How does a small protein grip a surface where greasy side chains lie among charged ones? It must cover the hydrocarbon closely without cutting polar groups off from their partners. That was the problem posed by a largely helical site on a Roadblock/LAMTOR2 domain-containing protein from Neisseriaceae.

The target sequence: MTRPILEGFLNQLHDNTPNLLASTIVSVDGIALAWLLSRHINPDCVGGMSAALLSLGSRAAKELECGRLKQVVVEGDDGFTVLVQAGEQTVLVTTASAQAKLGLILVNTRDTVKQIRQLGQY

The starting binder, 94 residues long: SSGLSTDPKDQLKKAKRALKKYKKYLKKKGPNDEAARLYYLAAAVNVYNSKVDNGEKTKKVKKERKKLKKELKKFIKTASEEDRFYAKMFLGDL

Computed backbone of the complex, before any changes:
């Protein structure tokens, strides 16, 4: 079962990255594959929202001549969420507190994405 | 809620462990490996910011910030476009 392996990657990400609150690996169709989330957050809702954001982000990048989508950042008053395409059919979604540093999140998620890609089917 | 996932002392411990890990990785890959240098610099910036979050305001910490700015500017001069983007963000975090 690949879910324990994916959870391992998320645990490493959280260990290496201060101020992370949650993370989810989702398929591009919005199905949650693995997650470290607060109990009250539904992983299927994260999956659905993530798929919608990536679809719109990809379309916007194409239409506005920004090329291939690299990432989506949603910033609110109390934190932000970063979506990065991981494997060909997967997305890494991380949520961080307002104290988090975006550059550090992006670099550490890049490392995690490389590990996910090395599994070969994601 | 008080002191849970954002306890500054715990975050500093994590930051130091991460720095140690990426320092070893850079040593393994060699001093000219751009990605390993970027990960090391990210971890070093994180340690600095965690010290500040713990209220450390010593002369040593201020010297550390100045050293990191110098190293980031040097890295930016030679880095690929993508890694330069991240290094500029780290520079802004200092």
């Amino acid at each position: 079962m690949t879910r324990p392996i994916l959870e391992g990657f998320l645990n490493q990400l959280h260990d290496n990255t201060p101020n992370l609150l949650a993370s989810t690996i989702v398929s591009v169709d919005g199905i949650a594959l693995a997650w470290l989330l607060s109990r009250h957050i539904n992983p299927d809702c994260v999956g659905g929202m993530s798929a919608a954001l990536l679809s719109l982000g990809s379309r916007a990048a194409k239409e506005l001549e920004c090329g291939r989508l690299k990432q989506v950042v949603v910033e609110g008053d109390d934190g932000f969420t970063v979506l990065v395409q991981a494997g060909e059919q997967t997305v890494l979604v991380t949520t961080a507190s307002a104290q988090a540093k975006l550059g550090l999140i992006l670099v550490n998620t890049r490392d995690t994405v490389k590990q996910i890609r090395q599994l070969g089917q994601y | 809620s008080s002191g849970l996932s954002t306890d500054p002392k715990d975050q500093l411990k994590k930051a130091k462990r991460a720095l140690k890990k990426y320092k070893k990785y850079l040593k393994k890959k060699g001093p000219n490996d751009e990605a390993a240098r970027l990960y090391y610099l990210a971890a070093a910036v994180n340690v600095y910011n965690s010290k500040v979050d713990n209220g450390e305001k010593t002369k040593k910490v201020k010297k550390e910030r100045k050293k990191l700015k110098k190293e980031l500017k040097k890295f930016i001069k030679t880095a690929s476009e993508e890694d330069r983007f991240y290094a500029k963000m780290f520079l802004g975090d200092l």

All structures and binding effects here were computed, not measured, and could be mistaken. Each candidate was built on the incumbent, the best design up to that point, and compared with it.

## Candidate 1

A18S/Y39K changed the binder's first and second helices. Neither old residue had assignable contacts, since the starting design lacked a reliable docking arrangement. The pair was predicted to boost binding greatly and became the incumbent. Ser18 hydrogen-bonded to the target's Asn16, while Lys39 hydrogen-bonded to target Asn108 and formed a salt bridge with Asp111. These polar pairings may have fixed the binder's orientation, though their contributions could not be separated.

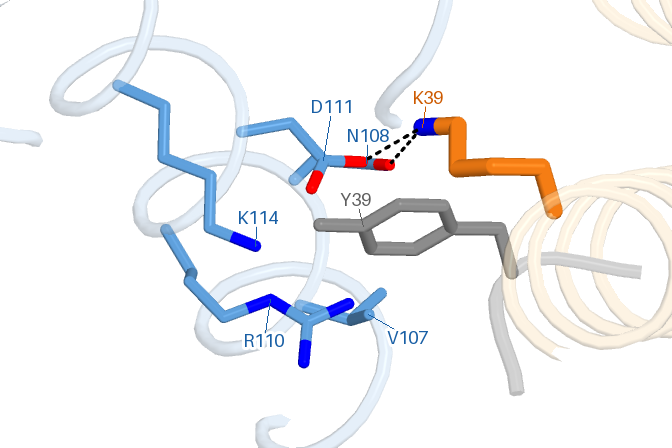
Y39K near target Asn108 and Asp111, with the old side chain gray, the new one orange and target residues blue. Here and below, any dashes link polar atoms that lie close in one sampled model; the text follows the consensus of the predictions, so the two can differ.

## Candidate 2

A42G removed a methyl group that grazed target Leu104 from the second helix. Placed in the incumbent, it shifted predicted binding unfavorably and was dropped. Glycine still grazed Leu104, so the contacts explained little; its flexibility may have weakened the helix.

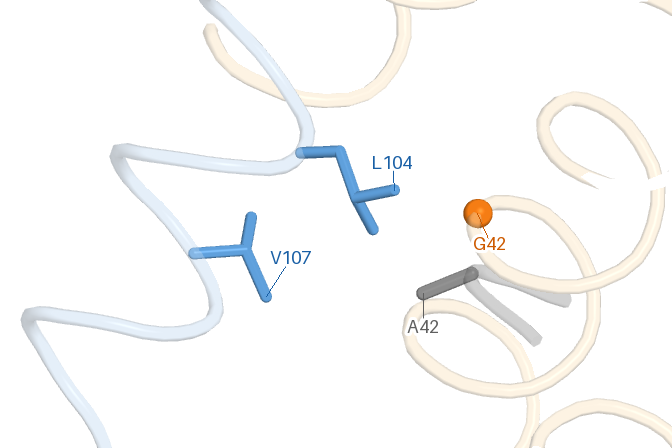
A42G beside target Leu104 and Val107.

## Candidate 3

Q11N/D93S shortened two binder residues: Gln11, hydrogen-bonded to the backbone of target Asn19, and Asp93, lying against target Lys101 from the fourth helix. The variant's modelled hold was far looser, and it was discarded. No dependable pose remained. Losing an acid near that lysine might have mattered, but either replacement could have been responsible.

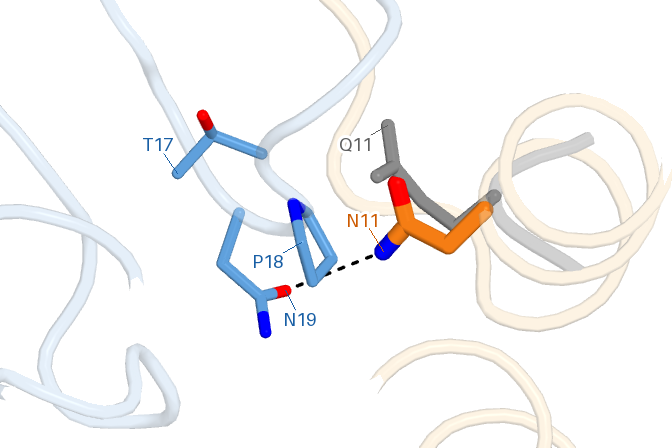
Q11N beside target Pro18 and Asn19.

## Candidate 4

F90L replaced a fourth-helix ring that rested on the target's Gly103, Leu104 and Val107. In this binder, it greatly boosted predicted binding and was kept. Leucine retained the Leu104 and Val107 contacts. Binder Asp93 now reached Gly103 and hydrogen-bonded to its backbone, and binder Tyr22 bonded to target Gln12. The smaller hydrophobe probably let the helix settle more snugly.

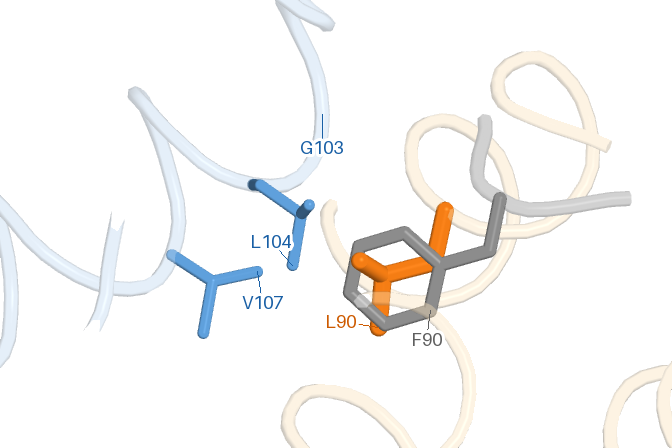
F90L against target Gly103, Leu104 and Val107.

## Candidate 5

L90Q put an amide where leucine covered target Leu104 and Val107. The computed shift in binding was unfavorable, so leucine stayed. Glutamine hydrogen-bonded to the backbone of target Gly103 but gave up the nonpolar packing, apparently a poor exchange.

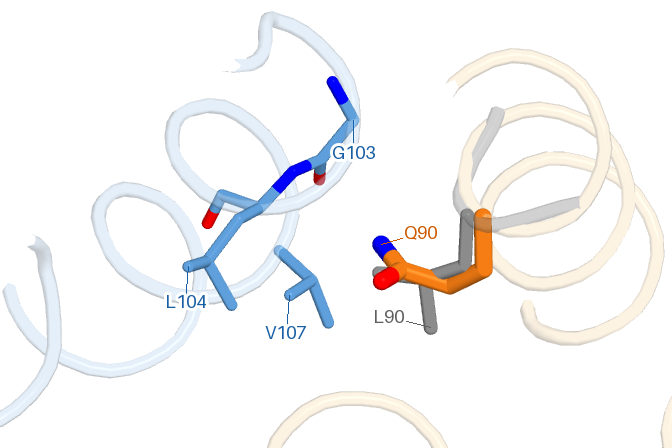
L90Q near target Gly103, Leu104 and Val107.

## Candidate 6

Q11R/Y86Q altered binder Gln11, by then resting on target Pro18, and fourth-helix Tyr86, spread across target Leu106, Val107 and Arg110. Against the incumbent, the predicted hold was much looser, and the pair was set aside. Arg11 still met Pro18. Gln86 kept Val107 and Arg110 but traded packing on Leu106 for a bond to its backbone. Losing the ring's broad face was a plausible, though unisolated, cause.

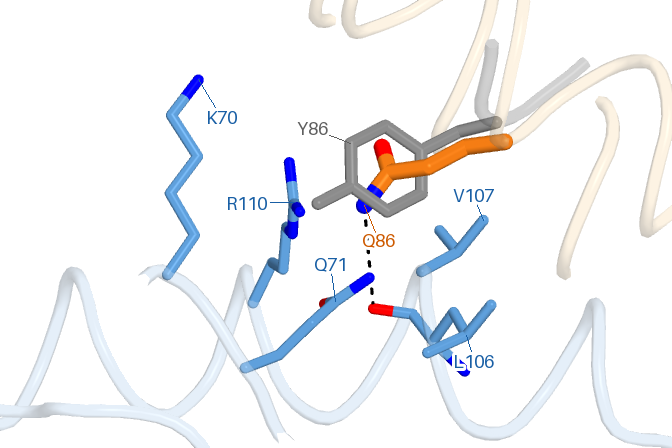
Q11R/Y86Q at position 86, near target Leu106, Val107 and Arg110.

## Candidate 7

S1V changed the binder's first residue, which had no lasting target contact. It left predicted binding essentially unaltered and was not adopted. Valine merely brushed target Leu36, probably too little for a mobile chain end to contribute.

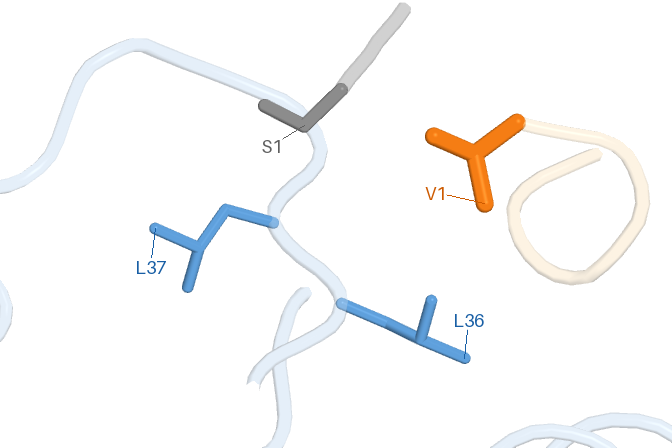
S1V near target Leu36 and Leu37, with the old binder laid onto the new pose.

## Candidate 8

M89H replaced a fourth-helix methionine lying over target Leu102, Gly103 and Leu106. In the incumbent, it moved modelled binding unfavorably and was rejected. Histidine held only Leu106, suggesting that a stiff, polar ring followed this nonpolar surface less well than a flexible chain.

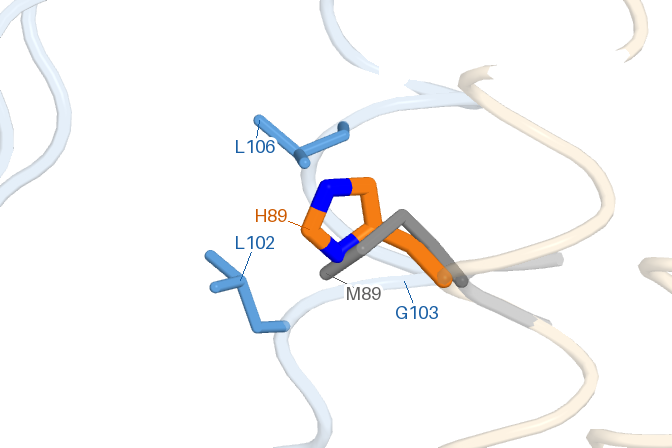
M89H beside target Leu102, Gly103 and Leu106.

## Candidate 9

Q11M/K39I/L90F changed binder residues that respectively rested on target Pro18, skimmed Asp111, and covered Leu104 and Val107. The variant's expected hold was far looser, and the incumbent stood. Met11 kept Pro18, Ile39 pressed on target Asn108 and Asp111, and Phe90 regained Gly103, while binder Asn46 lost Leu104. Restoring phenylalanine likely hurt, given candidate 4, and hydrocarbon against an acid may have added to the cost.

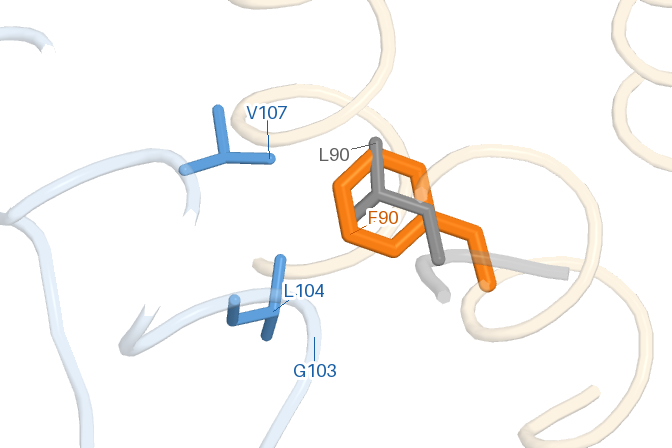
Q11M/K39I/L90F at position 90, against target Gly103, Leu104 and Val107.

## Candidate 10

K39H/Y86K replaced the lysine skimming target Asp111 and the tyrosine covering target Leu106, Val107 and Arg110. Together they sharply reduced predicted binding and went no further. His39 packed on Val107 and hydrogen-bonded to Asp111, but Lys86 lost Arg110, and binder Ser18 lost its bond to target Asn16. A positive charge near the arginine may have been unwelcome.

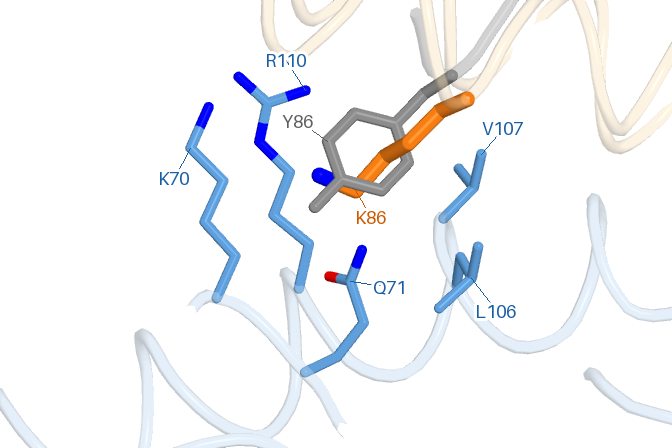
K39H/Y86K at position 86, near target Leu106, Val107 and Arg110.

## Candidate 11

Q11N/A35D/V45S changed the glutamine on target Pro18 and two second-helix residues without persistent target contacts. Added to the incumbent, the trio shifted computed binding favorably, and all three were carried forward. Asn11 stayed on Pro18 and Ser45 grazed target Leu104. Asp35 formed salt bridges with target Arg110 and Lys114, perhaps outweighing repulsion from nearby Asp111, although it was never tested alone. Q11N's presence here cast suspicion on D93S in candidate 3.

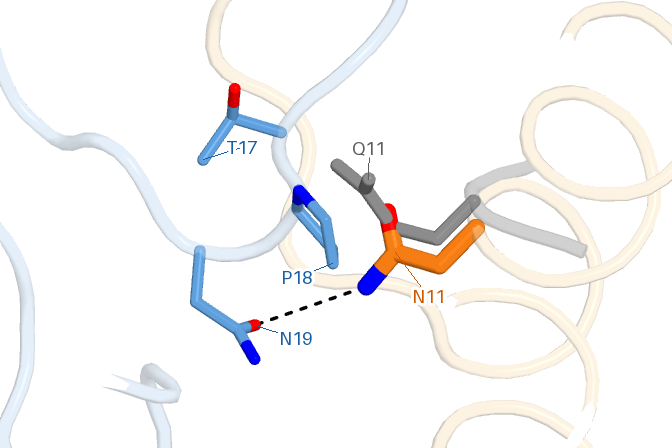
Q11N/A35D/V45S at position 11, beside target Pro18 and Asn19.

## Candidate 12

N11S/K21H/Y86A altered binder Asn11 on target Pro18, Lys21 at the fringe of target Gln12, and Tyr86 across Leu106, Val107 and Arg110. The modelled hold was much looser than the incumbent's, so none was retained. Ser11 and Ala86 only brushed their former partners, and His21 had no stable contact. The smaller side chains probably left too much surface uncovered.

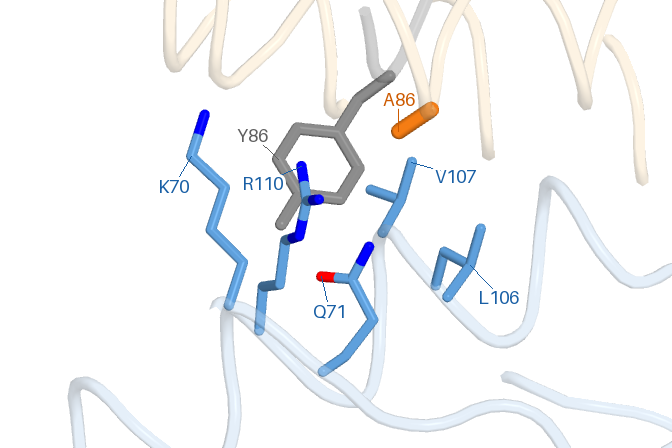
N11S/K21H/Y86A at position 86, facing target Leu106, Val107 and Arg110.

## Candidate 13

L90N swapped the leucine, now touching target Gly103, Leu104 and Val107, for an amide of similar size. It reduced predicted binding and was dropped. Asparagine hydrogen-bonded to the backbones of Gly103 and Leu104 but no longer packed on Leu104 or Val107. As with glutamine, polar bonds seemed not to repay lost hydrophobic contact.

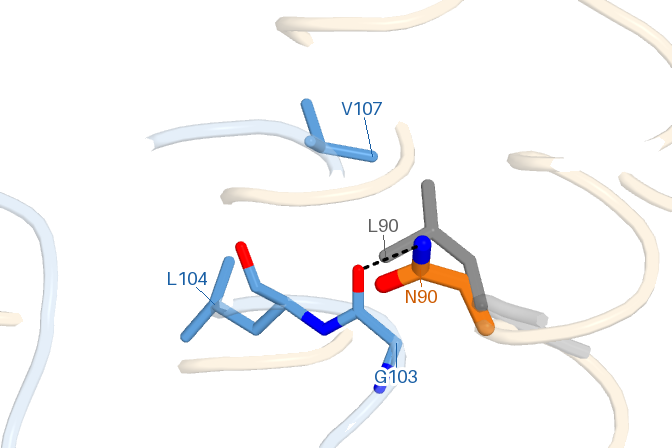
L90N near target Gly103, Leu104 and Val107.

## Candidate 14

Y22D replaced a first-helix tyrosine, by then hydrogen-bonded to target Asn16. It left computed binding about where it was, and the incumbent remained. Aspartate found no steady partner, while binder Lys14 gained a salt bridge with target Asp15. Either the tyrosine's bond mattered little or the new bridge compensated.

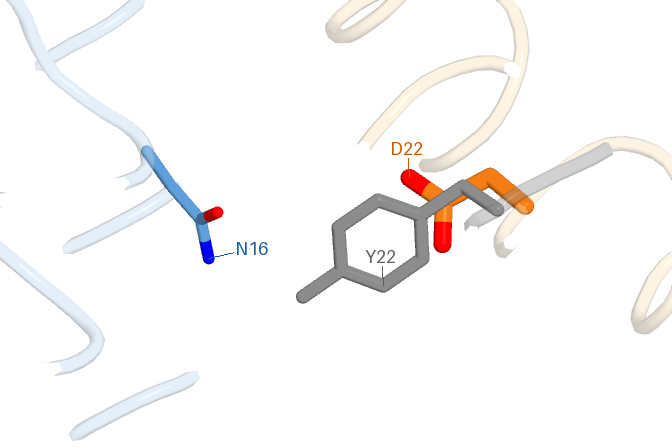
Y22D near target Asn16.

## Candidate 15

Y22R/D53P/D93L changed binder Tyr22, bonded to target Asn16; Asp53, with no sustained contact; and Asp93, which met target Lys101 and hydrogen-bonded to the Gly103 and Leu104 backbone. The predicted hold was far looser, and the variant was abandoned. No credible pose emerged. Leucine could not supply aspartate's hydrogen bonds, but proline may also have disrupted the second helix.

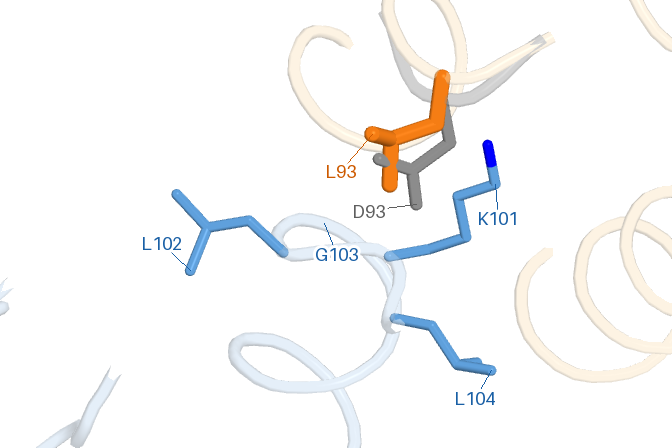
Y22R/D53P/D93L at position 93, near target Lys101, Gly103 and Leu104, with the variant laid onto the earlier design's pose.

## Candidate 16

N11L/K14H changed first-helix residues that rested on target Pro18 and grazed target Asp15. In this binder, they lowered expected binding and were not kept. Both contacts persisted, although binder Leu4 slipped off target Leu21. The contacts offered no clear explanation.

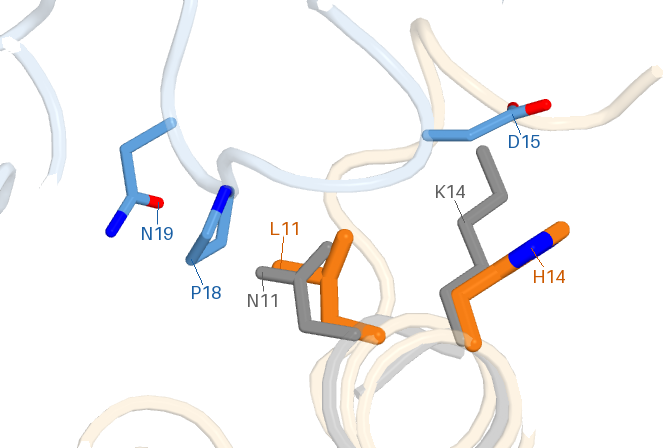
N11L/K14H beside target Asp15 and Pro18.

## Candidate 17

N46R/D93N replaced second-helix Asn46, which bonded to target Asn16's backbone and packed on Pro18 and Leu104, and Asp93, which engaged Lys101 and the Gly103 and Leu104 backbone. Modelled binding shifted very unfavorably, and the pair was rejected. The binder had no trustworthy pose. Arginine may have crowded the interface, or neutral asparagine may have been an inadequate substitute for the acid.

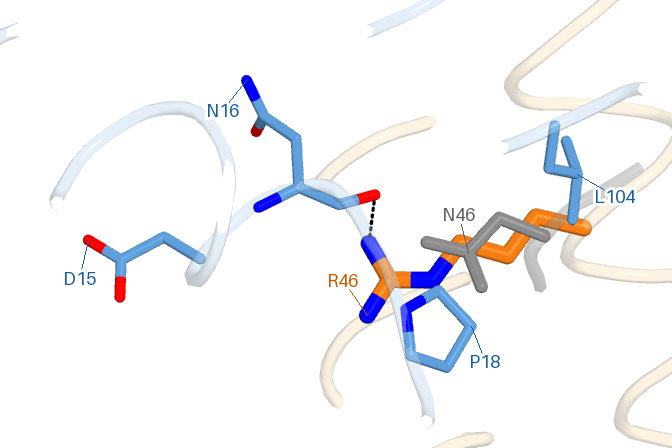
N46R/D93N at position 46, near target Asn16, Pro18 and Leu104.

## Candidate 18

S5R/A42G/F85M altered a loop serine grazing target Asn19, the alanine now on target Val107, and a fourth-helix phenylalanine on target Leu106. The variant's predicted hold was looser, and the incumbent stayed. Arg5 hydrogen-bonded to the target backbone at His14 and Asp15, but Gly42 lost Val107 and Met85 left Leu106, merely brushing Gln71. The lost packing, with a glycine already unfavorable alone, probably outweighed the new bonds.

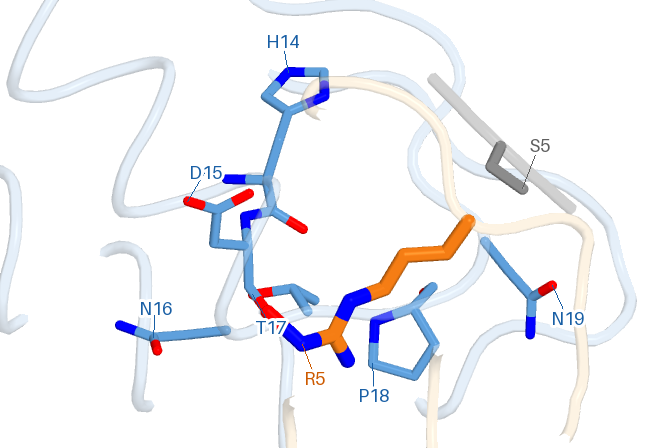
S5R/A42G/F85M at position 5, near target His14, Asp15 and Asn19.

## What the predictions favored

The best design was candidate 11, carrying Q11N/A18S/A35D/Y39K/V45S/F90L. It had a confidently modelled interface and far better predicted binding than the start.

Its sequence: SSGLSTDPKDNLKKAKRSLKKYKKYLKKKGPNDEDARLKYLAAASNVYNSKVDNGEKTKKVKKERKKLKKELKKFIKTASEEDRFYAKMLLGDL

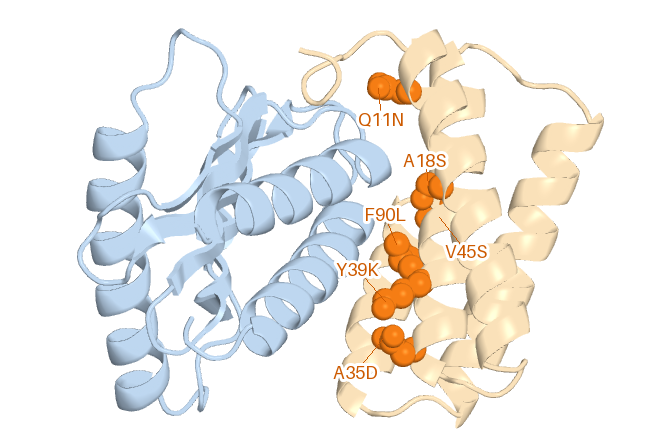
The whole final complex, with the target pale blue, the binder pale orange and side chains differing from the start as orange spheres.

The predictions favored nonpolar cover from the binder's fourth helix over the target's Leu102 to Val107 stretch. Single replacements gave the clearest evidence: leucine at 90 over phenylalanine or an amide, methionine at 89 over histidine, and, in the second helix, alanine at 42 over glycine. Aromatic Phe85 and Tyr86 extended that cover, though they were only changed alongside other residues.

Around this patch, the models favored matched polar groups. Binder Asp93 bonded to the target's Gly103 and Leu104 backbone, and every candidate lacking it lost its pose, always with other replacements present. Binder Asp35 paired with target Arg110 and Lys114, Asp83 with Arg110, and Lys39 lay against Asp111, while Ser18 and Asn46 bonded to Asn16. Binder positions 1 and 22 tolerated the single changes tried. The predictions argued against removing the acid at 93, stripping the ring from 86, and trading hydrophobic packing for extra hydrogen bonds.